This post follows one nanobody as its residues are changed, one small step at a time, against a bacterial envelope stress response protein. The target is an Asp23/Gls24 family protein from Rhodococcus, and the sequence used here may be a single domain of it.

Target sequence: MTTPAEPAELAAAAALQVPGVAELHGGAFGEVATYLPGRRVTGIRLGADTCAVHLVVEYPADLYAVAAAVRDRLRPLVGVPVDVTIEDLRTPSPDGEHPTSEVTQ

The starting binder is a 118-residue nanobody, numbered here sequentially along the chain.

Starting binder: QVQLVESGGGLVRPGGSLRLSCAASGSISSFGSIGWYRQAPGKQRELVARITSVGITYYADSVKGRFTISRDNAKNAVYLQMNSLKPEDTAVYYCNARDLEDGELEYWGQGTQVTVSS

This is the structural model for those sequences.
Amino acid sequence: MTTPAEPAELAAAAALQVPGVAELHGGAFGEVATYLPGRRVTGIRLGADTCAVHLVVEYPADLYAVAAAVRDRLRPLVGVPVDVTIEDLRTPSPDGEHPTSEVTQ
Amino acid sequence: QVQLVESGGGLVRPGGSLRLSCAASGSISSFGSIGWYRQAPGKQRELVARITSVGITYYADSVKGRFTISRDNAKNAVYLQMNSLKPEDTAVYYCNARDLEDGELEYWGQGTQVTVSS
């Protein structure tokens, strides 16, 4: 018997589908999560009055555009204000490498 | 400008049922969510159930399986069916709505009393 997906799980799936989102991030200490019976949703803290979403975003990206898209995608699903935090950026391989902390030229 | 009006509260014995209604003065399609909070004497107000503009529902753990929220866009109303009521469900129940575009903009009804007692 499958259990219907909870709102926090729907929110996590939707956030991961937004172009530019690399993964969800549980915060520096793992504190950003929603706890469900027998499981947890990392990177989404869905409360009664707000929803916090923490992300790792692909580099290069327009960070404001990615955050806005996540917010807009999640708002109708969770029904409360959505507060998006970008915790980190991820660079593409194959050899790329050079990191977001350094912009040349 | 938006007014929310609750009805359907009352006195019921344990194991009984009640159906709460929340009618809105504006179109409920303009809300990102509509739901019910409750507050018992000496306790903080708590979310009971919420339905979003796309029909996703949320329930507090204490009411899952017993309460059902539904929306009727044609009647412009939201309902809370409360079954298997317990004394712990005794509280004032408030309808709450949040704006679709600005989710920090909230509207509250005046509340309706539900009392579950033998």

All binding effects and structures described here are computed inferences; none has been observed in an experiment.

In the starting model, the binder sits across two parts of the target: a stretch running from R75 to P81, and a patch formed by P7 and L10, with E6 beside them. The target's G47, A48 and D49 lie close by. From CDR1, S33 hydrogen-bonds to the backbone of target G79. From CDR2, R50 and T52 reach the backbones of A48 and P76, while V54, I56 and Y58 cover nonpolar surface on P76, L77, P7 and L10. From CDR3, R98 forms a salt bridge with D49 and E104 rests against P81. Framework residues join in too: Y37 and L47 meet A48, Y37 also bonds to D49, and K64 pairs with E6. One awkward spot is E106, whose negative charge lies near that of D49.

Each mutant below is compared with the running best, which at first is this starting design.

## Mutant 1: I56Y + T57H

Problem: Real talk, is I56Y + T57H bad news for predicted binding?

Solution: Yes, predicted binding suffers badly, and the running best stays put. Both residues sit in CDR2. I56 covers the target's P7, L10 and L77, and T57 grazes P7. In the mutant, neither Y56 nor H57 holds a steady contact with the target, although the binder's R98 gains one with P81. A bulky aromatic ring probably fits this nonpolar patch less well than isoleucine does, but the two substitutions are not separated.

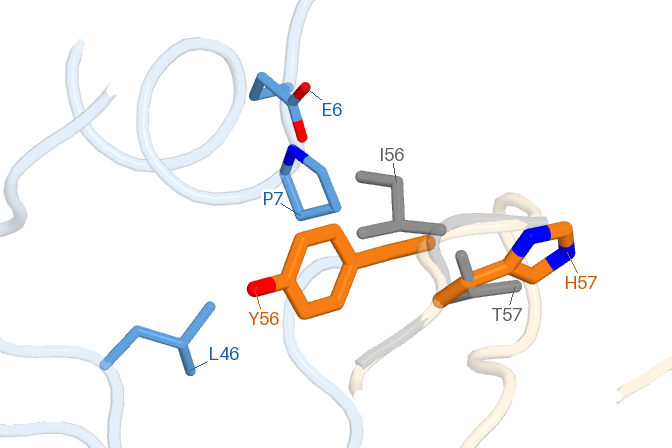
I56Y + T57H near target residues E6, P7 and L46, with the old side chains in gray, the new ones in orange and the target in blue. These views use one predicted model apiece and draw its polar contacts as dashes; the text goes by what most predictions agree on, which may be fewer bonds.

## Mutant 2: S33T + I56Q

Problem: Would S33T + I56Q be a gain or a loss for predicted binding to the target?

Solution: A loss, and a large one by prediction, so the running best is kept. S33, in CDR1, hydrogen-bonds to the backbone of the target's G79 and rests against it; I56 covers P7, L10 and L77. The model cannot place the mutant reliably, so its new contacts are unknown. Polar glutamine is likely a poor match for the nonpolar patch, though S33T may share the blame.

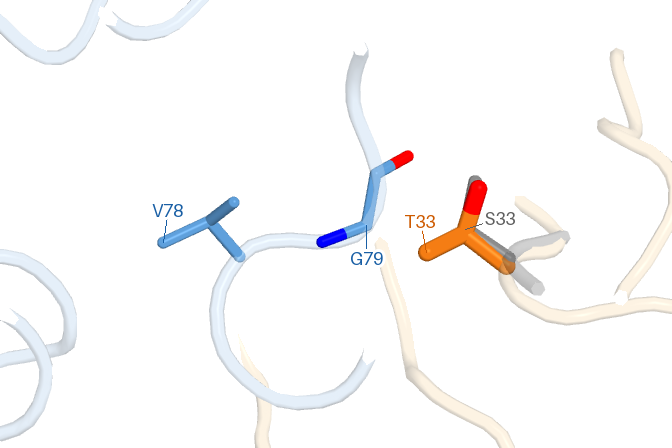
S33T laid onto the earlier pose, beside target residues V78 and G79.

## Mutant 3: S53V + G103K

Problem: Will S53V + G103K let the binder engage the target more strongly?

Solution: No, far less strongly by prediction, and the running best is unchanged. S53 in CDR2 only brushes the target's P76, and G103 in CDR3 only brushes P81. With valine and lysine in place, no trustworthy bound arrangement emerges. Such light starting contacts don't explain so large a drop, and the pair leaves open which substitution does the harm.

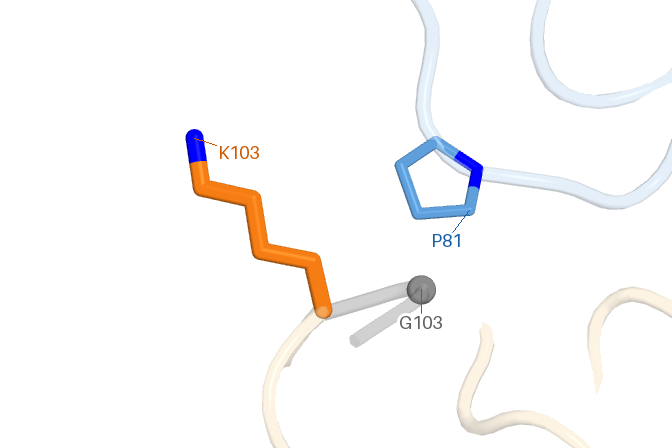
G103K laid onto the earlier pose, facing target residue P81.

## Mutant 4: R98K

Problem: Is R98K, honestly, bad news for predicted binding?

Solution: Yes, very bad news in the prediction, and the running best remains. R98, in CDR3, makes a salt bridge with the target's D49 and packs against V80. Lysine keeps the positive charge, yet the model loses confidence in how the binder docks. As this is a single substitution, the predicted loss belongs to it. Charge alone is apparently not enough here; arginine's larger, flatter charged group may matter.

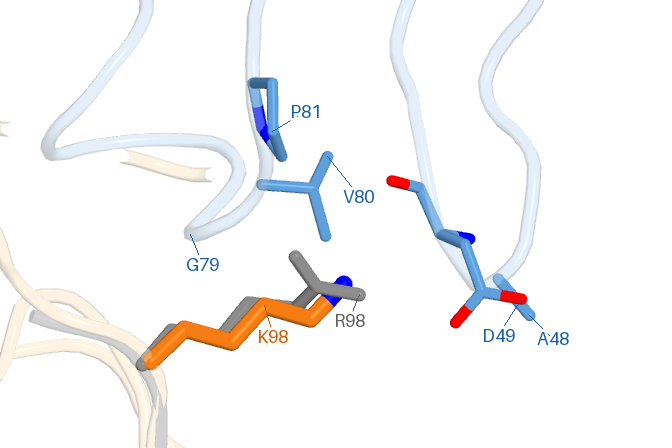
R98K laid onto the earlier pose, among target residues A48, D49, G79, V80 and P81.

## Mutant 5: S33D + T52E

Problem: Would S33D + T52E be a gain or a loss for predicted binding?

Solution: A loss, again a large one by prediction, and the running best carries on. S33 bonds to the backbone of the target's G79. T52, in CDR2, bonds to the backbone of P76 and touches V78. The mutant puts a negative charge at each position, and its docking can't be modelled with confidence. Charged groups probably suit these mostly nonpolar surroundings less well than small, neutral hydroxyls, but the two effects can't be told apart.

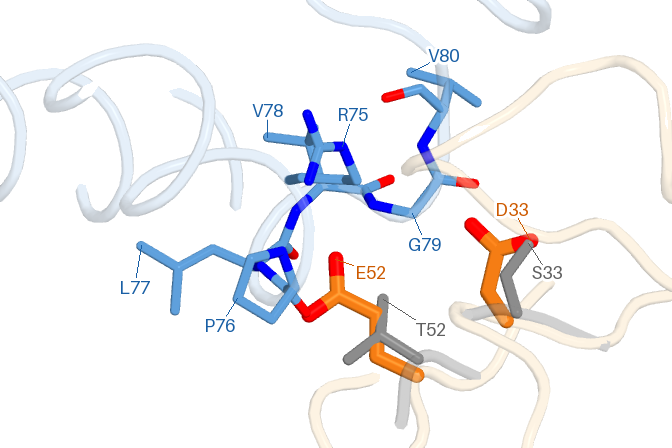
S33D + T52E laid onto the earlier pose, along the target stretch from R75 to V80.

## Mutant 6: S53L

Problem: Will S53L let the binder engage the target more strongly?

Solution: No, less strongly by prediction, though the fall is more moderate than those so far. The running best stays. S53 barely meets the target's P76, and L53 does no better, despite being larger and greasier. The neighboring T52 even picks up a contact with L77. The contacts therefore don't explain the predicted loss; they show only that extra bulk at 53 buys no extra grip on P76.

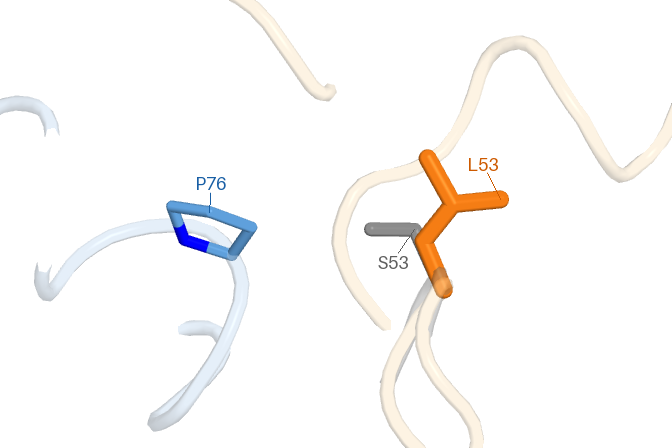
S53L beside target residue P76.

## Mutant 7: I56V

Problem: Real talk, is I56V bad news for predicted binding?

Solution: No, good news: predicted binding rises, and this mutant becomes the running best. Residue 56 lies in CDR2 over the target's nonpolar patch. Both the old isoleucine and the new valine touch P7, L10 and L77, so the contact list doesn't explain the improvement. Valine is one carbon smaller while staying nonpolar, and a slightly easier fit is a plausible reason.

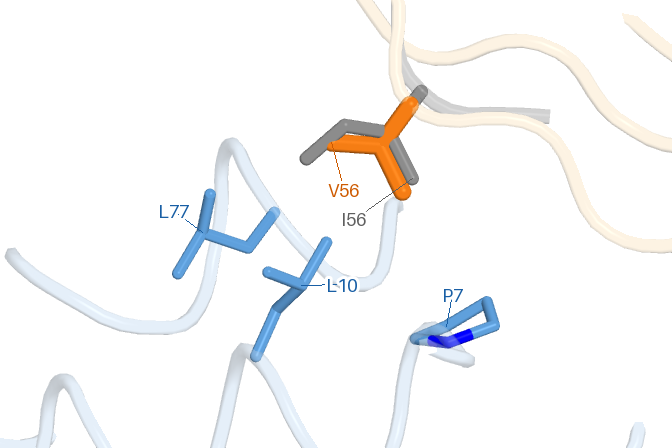
I56V against target residues P7, L10 and L77.

## Mutant 8: S33A + S53Y

Problem: Would S33A + S53Y be a gain or a loss for predicted binding to the target?

Solution: A loss, and a large one in the prediction, so the I56V mutant remains the running best. At 33, alanine still rests on the target's G79 but gives up the hydrogen bond to its backbone, having no hydroxyl. At 53, tyrosine packs on P76 where serine only skimmed it. Elsewhere, the binder's Y37 loses its bond to the backbone of A48. The lost polar contacts probably outweigh the added one at P76, though neither substitution can be singled out.

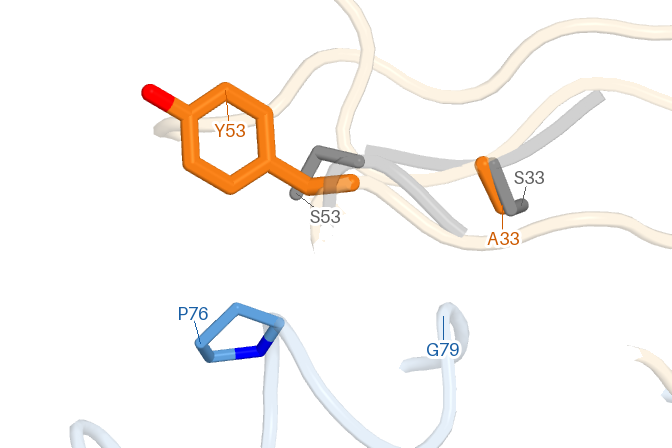
S33A + S53Y, with target residues P76 and G79.

## Mutant 9: V56I + R98W

Problem: Will V56I + R98W let the binder engage the target more strongly?

Solution: No, much less strongly by prediction, and the running best is kept. V56I undoes the earlier change at that position, where valine covers P7, L10 and L77. R98W removes the partner of the target's D49; in the running best, R98 also packs on V80 and P81. The model finds no dependable docking for the mutant. Tryptophan offers bulk but no positive charge to answer D49, a likely contributor to the loss, though the pair was tried only together.

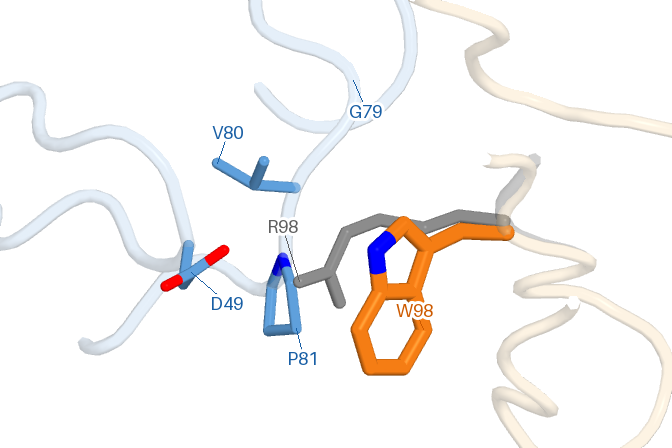
R98W laid onto the earlier pose, near target residues D49, G79, V80 and P81.

## Mutant 10: L100S + G103R

Problem: Is L100S + G103R bad news for predicted binding?

Solution: Yes, predicted binding drops sharply, and the running best holds its place. Both positions are in CDR3 and both have only glancing contacts: L100 with the target's R75, G103 with P81. After the substitutions, the bound arrangement becomes uncertain. The earlier contacts are too light to account for the size of the fall, and nothing here shows whether the smaller polar serine or the long, charged arginine matters more.

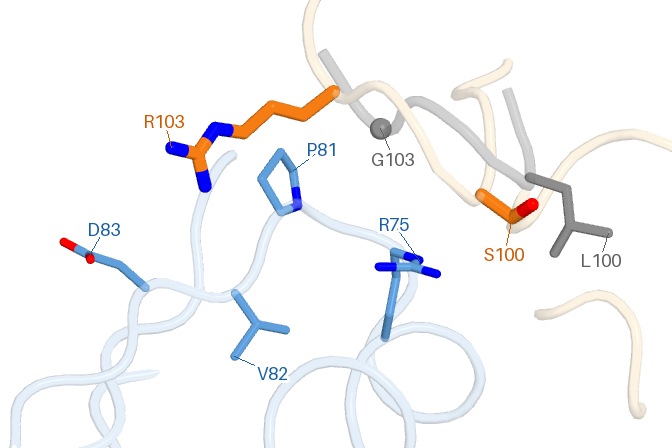
L100S + G103R laid onto the earlier pose, near target residues R75, P81, V82 and D83.

## Mutant 11: R50W + R98D

Problem: Would R50W + R98D be a gain or a loss for predicted binding?

Solution: A loss, predicted to be large, with the running best unchanged. R50, in CDR2, hydrogen-bonds to the backbone of the target's A48, while R98 pairs with D49 and packs on V80 and P81. No convincing pose survives the double change. Aspartate at 98 would set a negative charge against the negative D49, so repulsion is a reasonable suspect, but R50W could also contribute.

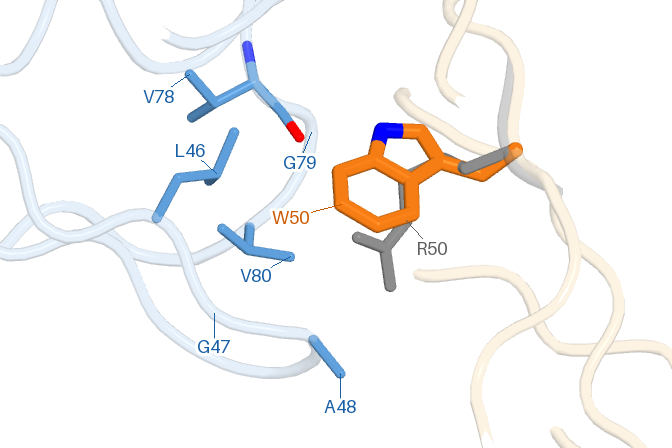
R50W laid onto the earlier pose, among target residues L46, G47, A48, V78, G79 and V80.

## Mutant 12: S53K + E104R

Problem: Will S53K + E104R let the binder engage the target more strongly?

Solution: No, far less strongly by prediction, and the running best stays. S53 lightly touches the target's P76, and E104 in CDR3 packs on P81. Lysine adds a positive charge at 53, and arginine reverses the charge at 104. The mutant's placement on the target is then too uncertain to read. The known contacts don't reveal why, or which substitution is responsible.

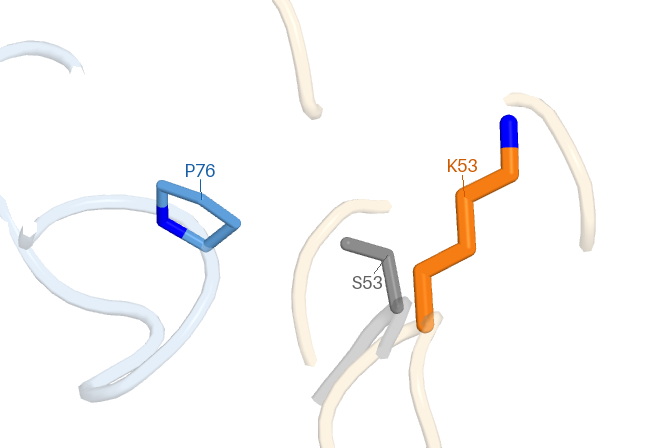
S53K laid onto the earlier pose, beside target residue P76.

## Mutant 13: R98I

Problem: Real talk, is R98I bad news for predicted binding?

Solution: Yes, predicted binding suffers heavily, and the running best is retained. R98 joins a salt bridge with the target's D49 to packing on V80 and P81. Isoleucine could suit the nonpolar neighbors, but it has no charge for D49, and the model no longer settles on a reliable pose. With only one residue changed, the predicted loss traces to this position. Together with R98K, it suggests that neither greasiness alone nor charge alone replaces arginine.

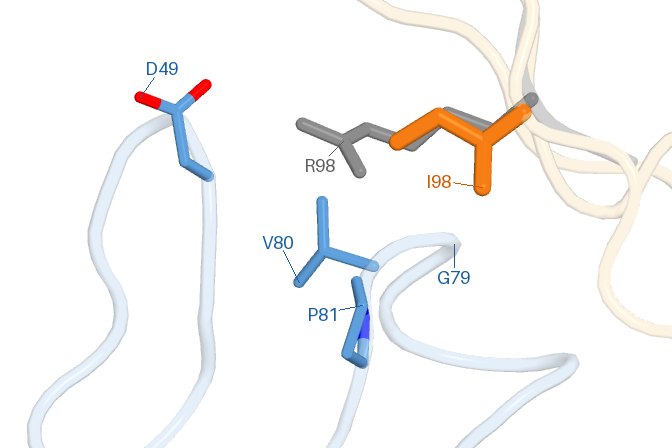
R98I near target residues D49, G79, V80 and P81.

## Mutant 14: V54P + T57N

Problem: Would V54P + T57N be a gain or a loss for predicted binding to the target?

Solution: A loss, and a large one by prediction, so the running best goes on. Both residues belong to CDR2. V54 packs on the target's P76 and L77, and T57 just reaches P7. The altered loop yields no docking the model can stand behind. Proline is nonpolar like valine but much more rigid, which may disturb the loop; T57N could still play a part.

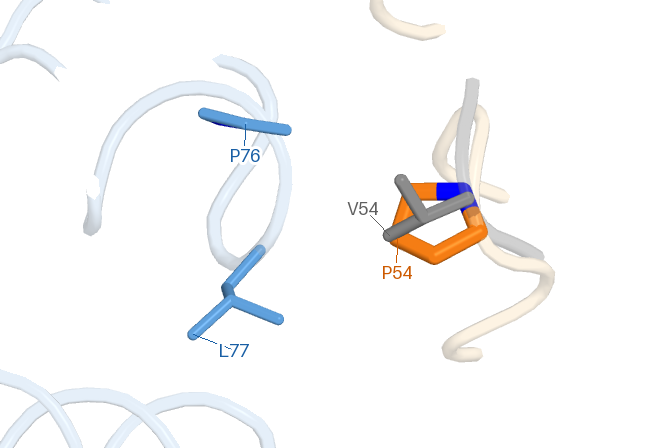
V54P facing target residues P76 and L77.

## Mutant 15: S33T + V54I

Problem: Will S33T + V54I let the binder engage the target more strongly?

Solution: No, much less strongly in the prediction, and the running best is not replaced. S33 bonds to the backbone of the target's G79, and V54 packs on P76 and L77. Each substitution adds just one carbon and keeps the general chemistry, yet the modelled pose stops being reliable. Tight space at one or both positions is a possible reason, but the pair can't say which.

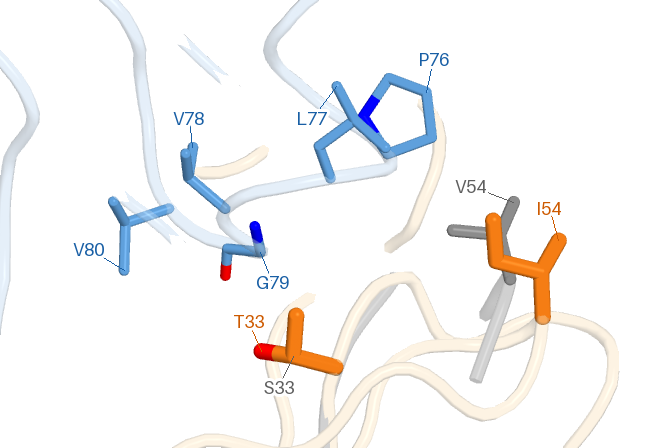
S33T + V54I laid onto the earlier pose, along target residues P76 to V80.

## Mutant 16: Y58I + G103A

Problem: Is Y58I + G103A bad news for predicted binding?

Solution: No, it's good news: predicted binding improves, and this mutant is the new running best. In CDR2, Y58 packs on the target's P7; I58 does too, and adds V78. In CDR3, G103 barely reaches P81, whereas A103 packs on R75, V80 and P81. Around them, R50 gains a bond to the backbone of V78 and packing on V80, and T52 now touches L77. More nonpolar contact plausibly helps, with the credit shared between the two substitutions.

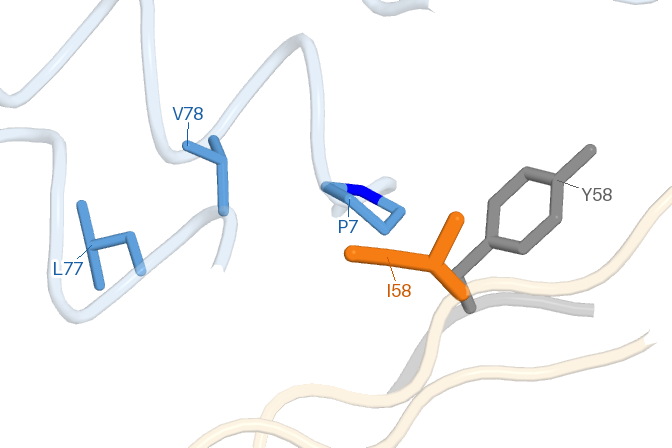
Y58I with target residues P7, L77 and V78.

## Mutant 17: R50Y + R98Y

Problem: Would R50Y + R98Y be a gain or a loss for predicted binding?

Solution: A loss, and a severe one by prediction, leaving the running best in place. R50 now bonds to the backbones of the target's A48 and V78 and packs on V80; R98 pairs with D49 and packs on V80 and P81. Swapping both for tyrosine leaves the complex without a credible pose. It also removes two positive charges, including the one facing D49, a likely part of the loss.

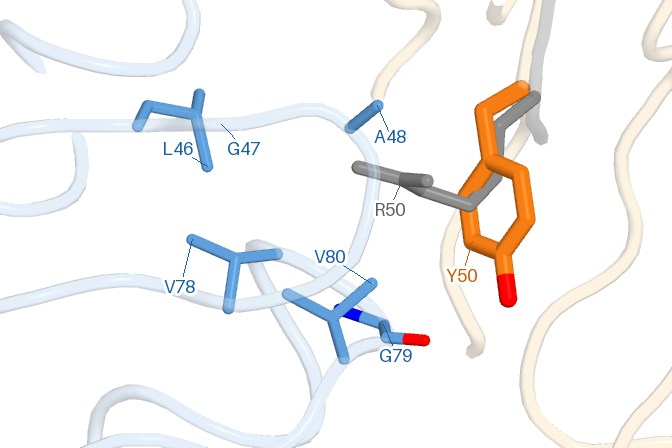
R50Y laid onto the earlier pose, among target residues L46, G47, A48, V78, G79 and V80.

## Mutant 18: R50W + A103Q

Problem: Will R50W + A103Q let the binder engage the target more strongly?

Solution: No, far less strongly by prediction, and the running best survives. R50 bonds to the backbones of the target's A48 and V78, and A103 packs on R75, V80 and P81. Once both change, the binder's position can't be trusted. Glutamine is larger and more polar than the alanine it replaces, and tryptophan lacks arginine's charge; either could plausibly hurt, and the test doesn't separate them.

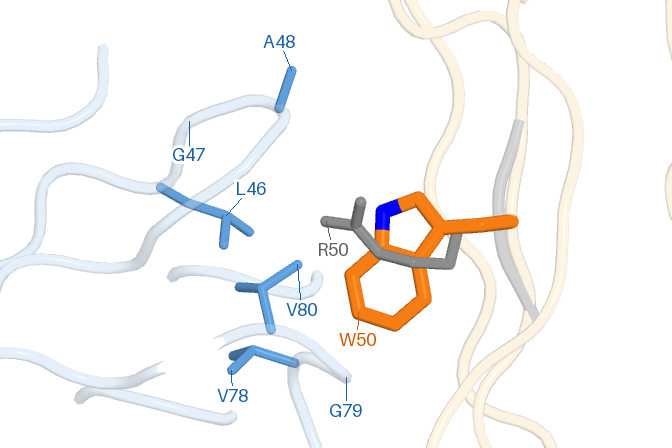
R50W laid onto the running best's pose, with target residues L46, G47, A48, V78, G79 and V80.

## Mutant 19: G32V + L100R

Problem: Real talk, is G32V + L100R bad news for predicted binding?

Solution: No, good news: predicted binding rises, and this mutant takes over as the running best. In CDR1, G32 only grazes the target's G79, while V32 packs on both R75 and G79. In CDR3, R100 touches R75 as lightly as L100 did. R50 gains packing on G79 but loses its bond to the backbone of V78. The added nonpolar surface at 32 is a plausible source of the gain, but L100R came with it, so the credit stays shared.

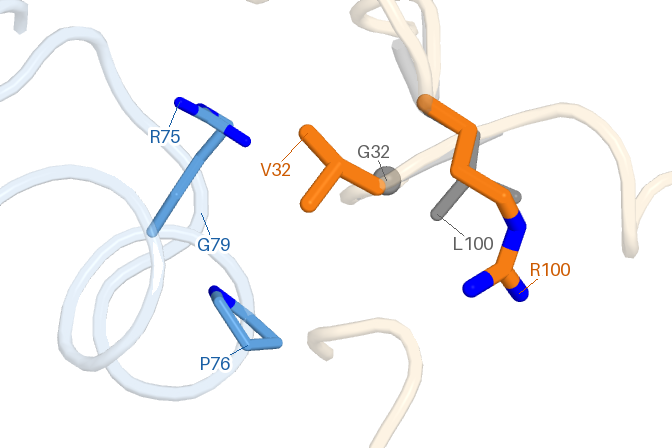
G32V + L100R near target residues R75, P76 and G79.

## The final design

The last mutant is the overall best, and it is predicted to bind far better than the starting design. It carries G32V, I56V, Y58I, L100R and G103A.

Final binder: QVQLVESGGGLVRPGGSLRLSCAASGSISSFVSIGWYRQAPGKQRELVARITSVGVTIYADSVKGRFTISRDNAKNAVYLQMNSLKPEDTAVYYCNARDREDAELEYWGQGTQVTVSS

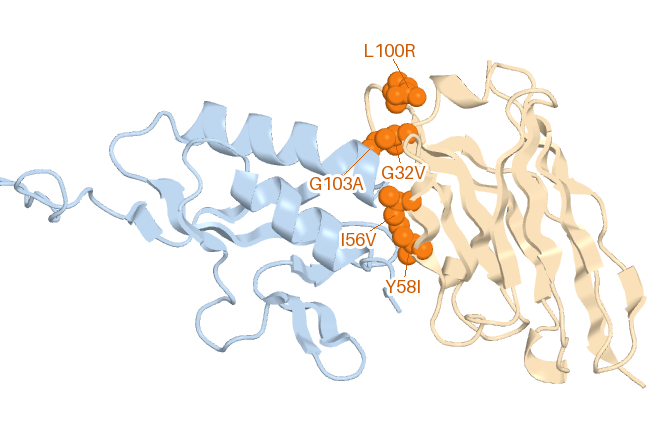
The whole final complex, with the target in pale blue, the binder in pale orange and the side chains that differ from the start as orange spheres.

## What this target wants from a binder

The predictions favor an arginine at 98, facing the target's D49 and packing beside V80 and P81. This is the best-supported lesson: lysine and isoleucine each fail there alone, and tryptophan, aspartate and tyrosine fail in combinations. Arginine at 50 also looks worth keeping for its reach to the backbone of A48, although its replacements were only ever tested alongside other substitutions.

Over P7, L10 and L77, they favor a compact nonpolar side chain at 56. Valine beats isoleucine in a direct comparison, while tyrosine and glutamine appear only in losing pairs. Valine at 54 and isoleucine at 58 extend this nonpolar surface, with less certainty because their changes came in pairs.

Near G79 and P76, small hydroxyl side chains at 33 and 52 look suitable, since each bonds to the target's backbone. Every change tried at 33 accompanies a large predicted loss, but never on its own. Serine at 53 is best left alone: leucine is worse by itself, and valine, tyrosine and lysine do no better in pairs.

At 103, alanine belongs to a winning pair, while lysine, arginine and glutamine belong to losing ones, so small and nonpolar is the safer choice. Valine at 32 looks promising on similar terms. What to avoid, then, is losing the arginine opposite D49, placing charge or excess bulk where the binder's small residues meet the target, and assuming that a larger side chain will grip better.